Ranking nanobody variants against a bacteriocin immunity protein

The target is a bacteriocin immunity protein from Lactobacillales, or possibly one domain of it: MSRSEKAKAMMDQISRAYGDREVKRYPEVQKLLLENAQLLEKTEDCGLVATKICKGLALFALAHQPDFPKALGELHNQLKKEATKYDATALATILLPMWF

The starting binder is a nanobody: EVQLLESGGGLVQPGGSLRLSCAASGFIGSEELMSWVRQAPGKGPEWVSGIYWDADLTYYARSVKGRFTISRDNSKNTLYLQMNSLRAEDTAVYYCARIRVEFPPGYTIVRILYRGQGTLVTVSS

This is the structural model for those sequences.
């Protein structure tokens, strides 16, 4: 898939989430999605845009439980592959599942 | 392995302030979601605030918003939590942690990838 085709597909995913009724209740998320849609249109840099959206959604989810809209979790999961590819050069991390 | 060392806890009266520090030894990647998590006696862990190491994106739990401020100093490899207007319910062991947020269908889960030993904050009147 070409850079332009990926950007088009990602724009559709962002637009679908932007238009979701529950997502419209949260101006800060609307701003996050709009700014990154504009960045995507300007640059076609899917990795950067996916990274910025996924980071913002993760923090928003933590701050807004249990009111986190389902459509935003779906968007995060749709974009996660591109975000991971963009950041694939990060050091591996050791998973420590427990507090004790 | 990254090691995290929290400090700055102590005994403080309601309405007081404390500043917690978390010194990291080792590399923290630019994409790492760093957080303060607290655990009060007899309770489960509670996420307090988070920041990405490479950005100024900060968020707060509703219980601390307006009173606590998370920040970082990349030159010192250190994360901070400024706690103002402290209340008795803020009494807890505070941990600096790297976390990951995941969205399985119908849920949001937080995984603690690693954390320090914690620093005790006691707010008593």
């Amino acid at each position: 898939m070409s850079r332009s085709e990926k950007a088009k597909a990602m724009m559709d995913q962002i637009s679908r989430a932007y238009g979701d009724r529950e997502v419209k209740r949260y101006p800060e998320v609307q701003k996050l999605l709009l700014e990154n849609a504009q960045l995507l249109e300007k640059t076609e840099d899917c990795g950067l845009v996916a990274t910025k959206i996924c980071k913002g959604l993760a923090l928003f989810a933590l701050a807004h439980q249990p009111d986190f809209p389902k459509a935003l979790g779906e968007l995060h999961n749709q974009l996660k592959k591109e975000a991971t590819k963009y950041d694939a050069t990060a050091l591996a991390t050791i998973l420590l599942p427990m507090w004790f | 392995e990254v090691q995290l060392l929290e400090s700055g806890g102590g005994l403080v009266q309601p309405g007081g302030s404390l500043r917690l520090s978390c010194a990291a030894s080792g590399f923290i990647g630019s994409e790492e979601l760093m957080s303060w998590v607290r655990q009060a006696p007899g309770k489960g862990p509670e996420w307090v605030s988070g920041i990405y190491w490479d950005a100024d994106l900060t968020y707060y739990a509703r219980s601390v918003k307006g009173r606590f401020t998370i920040s970082r100093d990349n030159s010192k490899n250190t994360l901070y939590l400024q706690m103002n207007s402290l209340r008795a319910e803020d009494t807890a062991v505070y941990y600096c942690a790297r976390i990951r947020v995941e969205f399985p269908p119908g849920y949001t889960i937080v995984r603690i990838l690693y954390r320090g030993q914690g620093t005790l904050v006691t707010v008593s009147s």

The site centres on a target helix running from Lys55 to Ala63, which presents a positive charge beside the hydrophobic Leu59 and Leu62. The binder covers it with all three CDR loops and framework residue Trp47, while its CDR3 also reaches toward target Phe68 and His76. Numbering is sequential along each chain and follows no antibody scheme. Each variant is built on the incumbent, the best binder so far, and compared with it. All structures and binding effects here, however plausible, are computed predictions rather than measurements.

L113M, in CDR3, leaves the ranking about the same. Binder Leu113 only grazes target Thr93, Ile94 and Leu95, whereas methionine rests against target Ala90 in a shifted pose. Binder Val37 and Ile112 meanwhile lose target Trp99, so gain and loss may cancel. The starting design remains the incumbent.

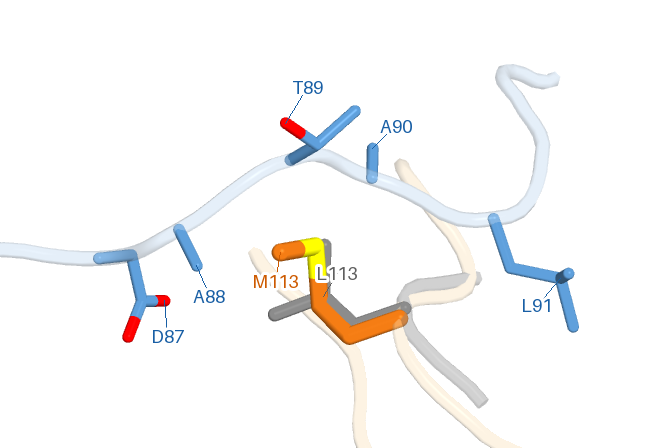
L113M near target Asp87 to Leu91, with the old binder overlaid on the new pose, the old side chain gray, the new one orange and target residues blue. These views use one predicted model apiece and draw its polar contacts as dashes; the text counts only contacts that most of the models share.

V110P, also in CDR3, ranks better and becomes the incumbent. Proline keeps valine's contact with target Leu62 and adds target Gln65, although binder Glu31 leaves target Lys55. The proline ring restricts the backbone, which may help hold the loop against the end of the helix.

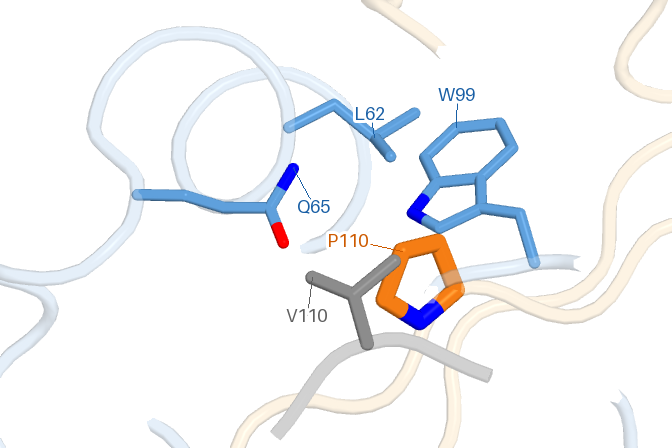
V110P with target Leu62, Gln65 and Trp99.

With R98V, F103R and R111Y together, predicted binding is far weaker. In the incumbent, binder Arg98 has no stable partner, Arg111 lies against target Leu95, and Phe103 nestles among target Ala61, Phe68, Gly73 and His76. Putting a charge in that largely nonpolar pocket could be costly, but the variant cannot be placed reliably, so contacts cannot assign the blame.

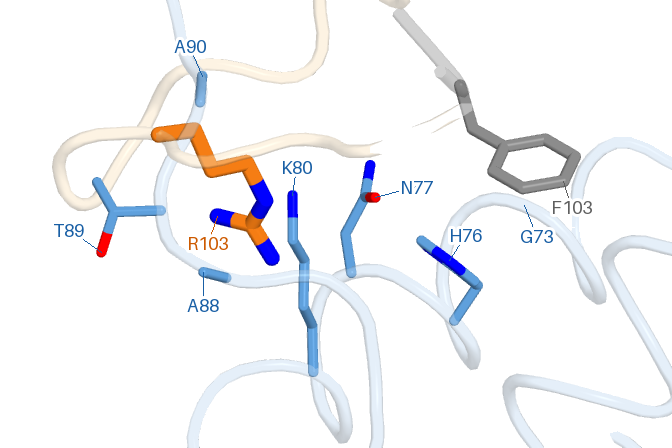
F103R, overlaid on the earlier pose, near target Gly73, His76, Asn77 and Lys80.

E31K, in CDR1, is predicted to be harmful. Binder Glu31 lies against target Lys85 and Tyr86, and lysine trades both for target Asp87. An acidic neighbour might seem to suit lysine, but no salt bridge appears, and the original loop contacts are probably worth more.

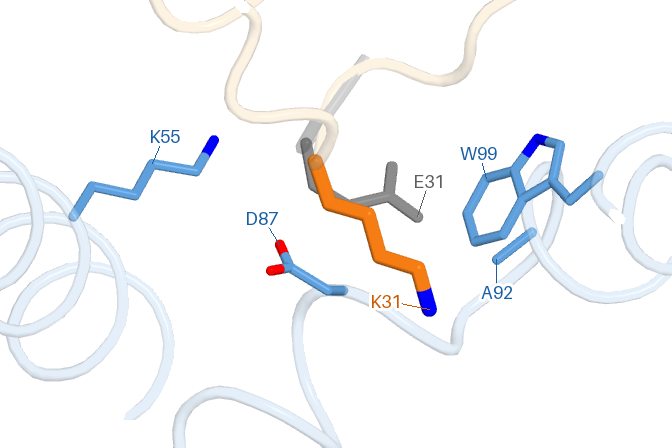
E31K near target Lys55 and Asp87, with the old binder overlaid on the new pose.

The combination of L57K, P110Y and I112L is inferior by the score. Binder Tyr110 retains proline's partners, but position 57 in CDR2 loses target Lys55 and Leu59, and position 112 loses target Phe100. The new lysine may also be repelled by target Lys55, though these effects cannot be separated.

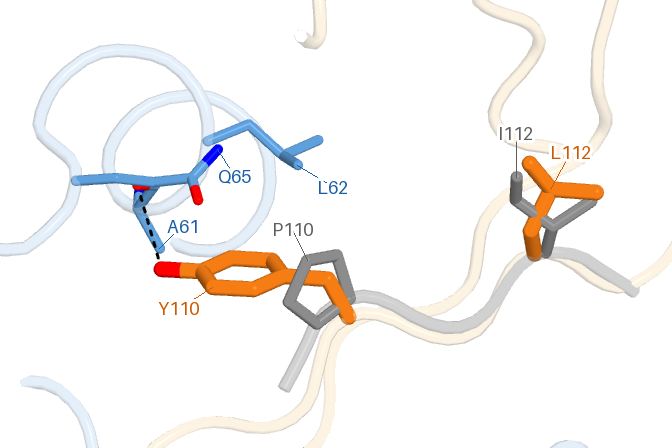
P110Y and I112L with target Ala61, Leu62 and Gln65, the old binder overlaid on the new pose.

L33I, T108V and P110A are together predicted to be harmless, but bring no clear gain and are not kept. As the pose shifts, binder Ile33 adds target Ala58 and Leu62 to the existing Leu59 contact, and binder Val108 settles against target Phe68. Binder Ala110 merely brushes the residues that proline held. New contacts, including a salt bridge from binder Lys65 to target Glu28, may offset that loss.

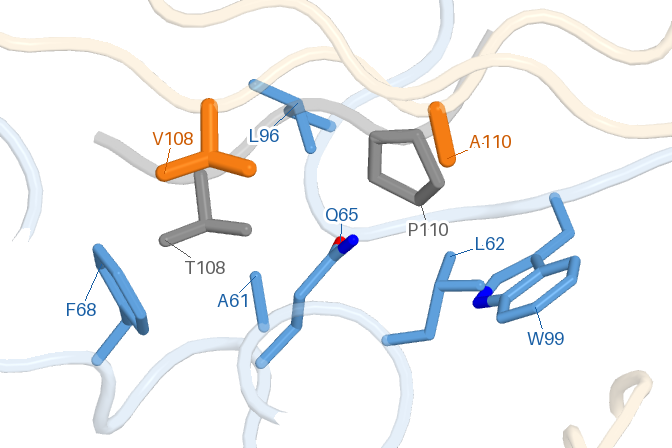
P110A and T108V with target Ala61, Leu62, Gln65 and Phe68.

Under I112N, in CDR3, predicted affinity decreases. Isoleucine leans on target Phe100, while asparagine instead meets target Trp99 and hydrogen-bonds to its backbone. Despite added contacts elsewhere, the polar amide may not repay the cost of shedding water and replacing hydrophobic packing.

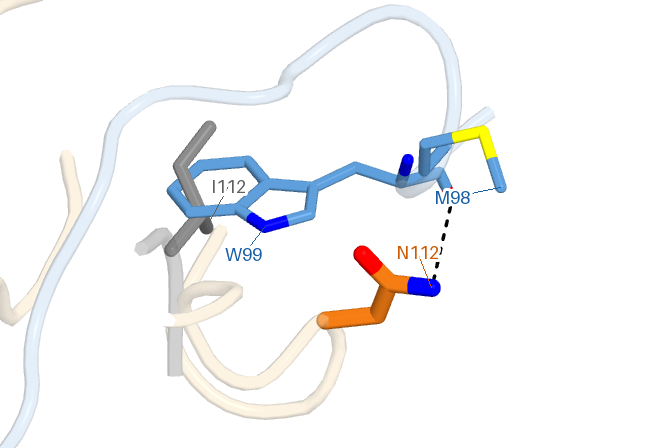
I112N near target Met98 and Trp99, with the old binder overlaid on the new pose.

The variant carrying E31N, D54Y and R98Y ranks worse. In an altered pose, binder Asn31 leaves target Lys85 and Tyr86 and hydrogen-bonds to target Asp87, while position 98 still lacks a steady partner. Binder Tyr54 cannot reproduce aspartate's salt bridge with target Lys55, one plausible contributor to the decline.

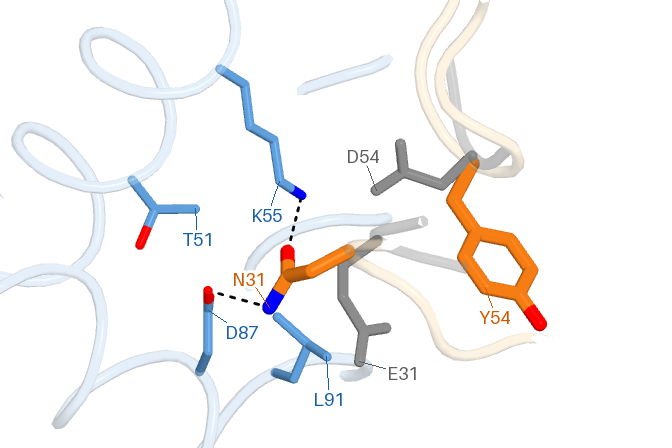
E31N and D54Y near target Lys55 and Asp87, with the old binder overlaid on the new pose.

P110A alone weakens predicted binding. The binder moves, and position 110 exchanges its packing against target Leu62 and Gln65 for a backbone hydrogen bond with target Ile94. This suggests that L33I, T108V or both compensate for alanine in the earlier combination.

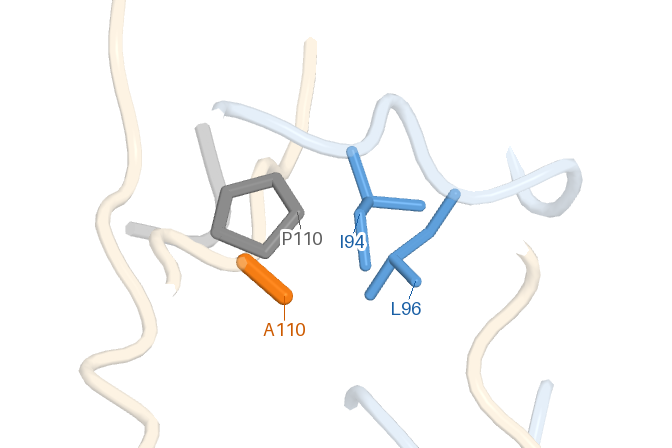
P110A near target Ile94 and Leu96, with the old binder overlaid on the new pose.

D54L, in CDR2, is inferior by the score. The salt bridge to target Lys55 disappears, and leucine finds no lasting contact in return. Binder Glu31 also approaches the like-charged target Asp87. As a single mutation, this is more direct evidence that the lost charge pair matters.

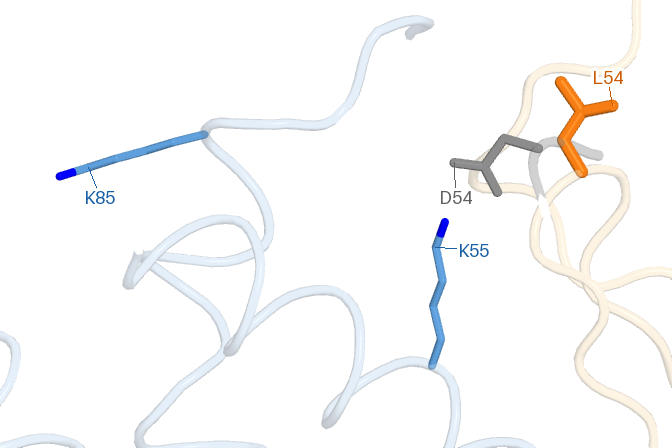
D54L with target Lys55 and Lys85.

Y59Q, T108V and P110W together rank far better, and all three pass into the new incumbent. In CDR2, binder Gln59 preserves tyrosine's hydrogen bond to target Glu28 and its packing against target Leu59 and Ala63. Binder Val108 sits on target Ala61, which threonine only skims, and Trp110 covers target Leu62. The backbones of binder Ser30 and Glu31 gain hydrogen bonds to target Lys55 and Asp87 respectively, while binder Leu57 loses target Leu59. More nonpolar surface against the helix may help, but no single mutation can take the credit.

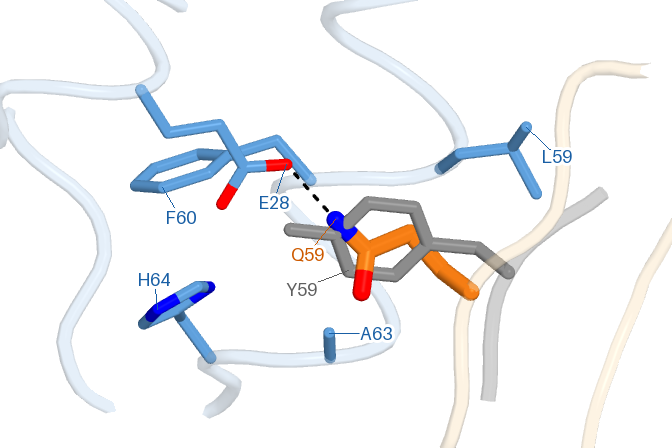
Y59Q with target Glu28, Leu59, Phe60 and Ala63.

Q59M is predicted to be harmful. Methionine keeps target Leu59 and Ala63 and adds Phe60, but cannot donate a hydrogen bond to target Glu28. The backbone bond between binder Glu31 and target Asp87 goes too. Extra packing seems a poor substitute for these polar links.

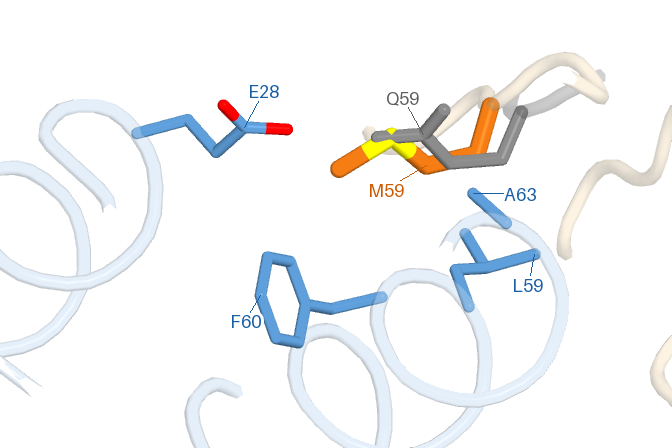
Q59M with target Glu28, Leu59, Phe60 and Ala63.

With S30D, in CDR1, predicted affinity is essentially unchanged, and the incumbent stays. Aspartate retains the backbone hydrogen bond to target Lys55 and adds a salt bridge with target Lys85. Water competes for surface charges, which may be why the extra pairing earns so little.

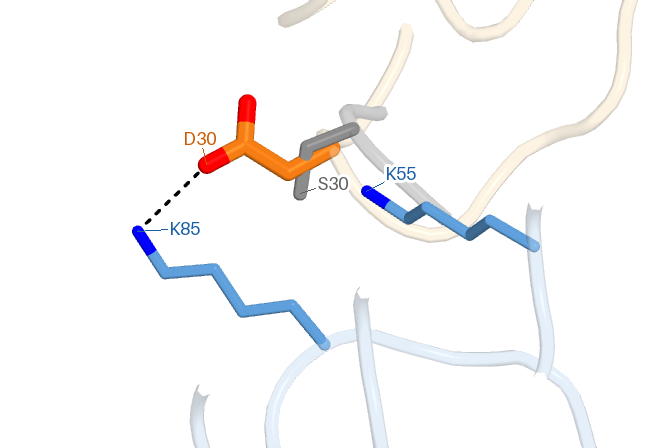
S30D with target Lys55 and Lys85.

Combining E31Y, T58V and F103Q makes predicted binding far weaker. The pose changes, and binder Gln103 stays in phenylalanine's pocket but loses target Gly73 and the backbone hydrogen bond to target Asn77. Binder Tyr31 loses target Lys85 and the backbone bond to target Asp87, while position 58 remains peripheral. A poorly filled pocket is a reasonable suspect, although the CDR1 change could also contribute.

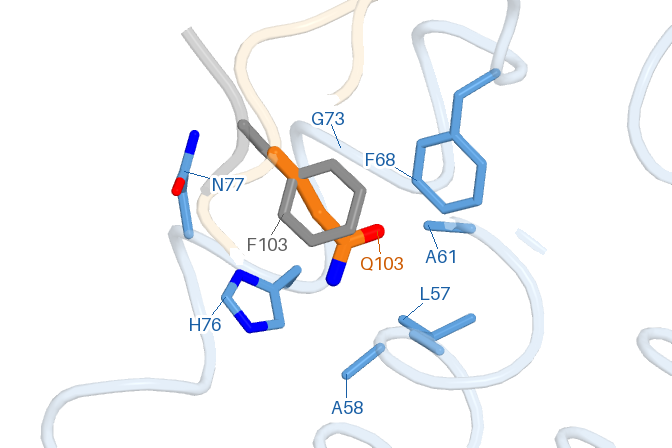
F103Q among target Ala61, Phe68, Gly73, His76 and Asn77.

L57E, Q59Y and W110A as a set are far inferior by the score. Binder Glu57 loses leucine's contact with target Lys55 despite their opposite charges, and Tyr59 makes no hydrogen bond to target Glu28 here. Binder Ala110 leaves target Leu62 for Ile94 as the pose shifts. The resemblance to P110A alone suggests that alanine is too small to hold this position on the helix.

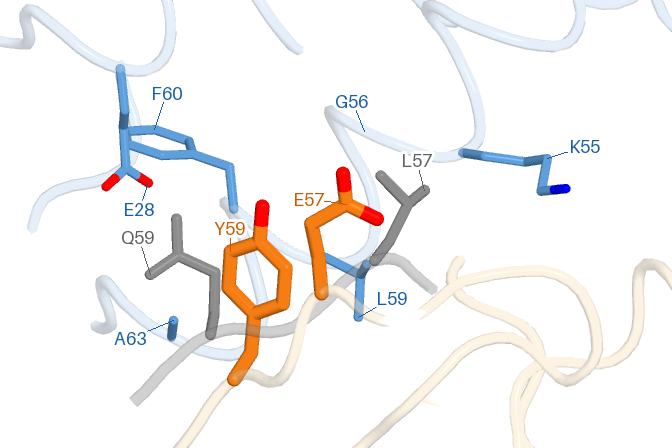
Q59Y and L57E with target Glu28, Lys55, Leu59 and Ala63.

E31D ranks worse. Aspartate has glutamate's charge but is one methylene shorter, and it loses target Lys85, Tyr86 and the backbone bond to Asp87, ending up close to that residue's negative charge. Binder Tyr52 also loses target Tyr86. Reach appears to matter here as well as charge.

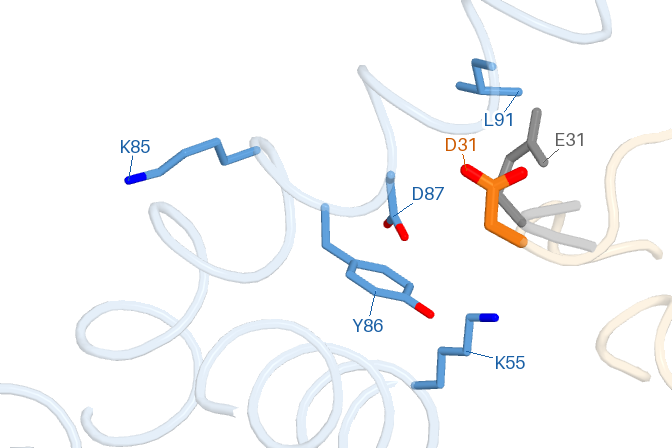
E31D near target Lys85, Tyr86 and Asp87, with the old binder overlaid on the new pose.

For L33V, Y52F and Q59Y together, predicted affinity decreases sharply. Binder Val33 adds target Leu62, and Tyr59 keeps the hydrogen bond to target Glu28 while adding target Phe60 and His64. In the shifted pose, however, binder Phe52 lacks tyrosine's contact with target Tyr86, and binder Glu31 lets go of target Lys85 to Asp87. More contact along the helix apparently fails to make up for releasing that loop, though the mutation responsible is unclear.

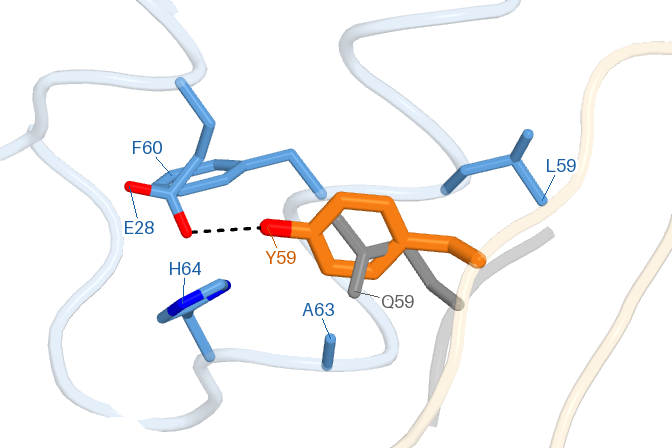
Q59Y with target Glu28, Leu59, Phe60, Ala63 and His64.

The best design overall carries Y59Q, T108V and V110W relative to the start, and ranks far better than it: EVQLLESGGGLVQPGGSLRLSCAASGFIGSEELMSWVRQAPGKGPEWVSGIYWDADLTQYARSVKGRFTISRDNSKNTLYLQMNSLRAEDTAVYYCARIRVEFPPGYVIWRILYRGQGTLVTVSS

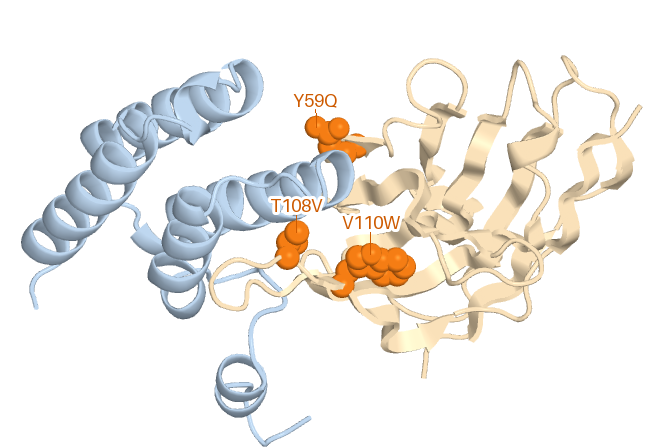
The whole final complex, with the target pale blue, the binder pale orange and the side chains that differ from the start as orange spheres.

The predictions favor a binder that covers the target's central helix with nonpolar side chains. In the confidently modelled final interface, binder Leu33 and Tyr52 meet target Leu59, binder Trp47, Ile99, Val101 and Trp110 surround target Leu62, and binder Val108 reaches target Ala61. Binder Phe103 fills the neighbouring pocket, and Leu57 lies along target Lys55. Both seem worth keeping, although their replacements are seen only in combinations.

Around that core, the predictions favor an acid at binder position 54 for target Lys55, a hydrogen-bond donor such as glutamine at 59 for target Glu28, and glutamate at 31 against the target's Lys85 to Asp87 loop, where binder Arg98 and Arg100 also pair with Asp87. They argue against charged or polar replacements at binder positions 57 and 103, asparagine at 112, uncompensated alanine at 110, and a shortened or reversed charge at 31. An added contact is seldom predicted to help when it costs one of these.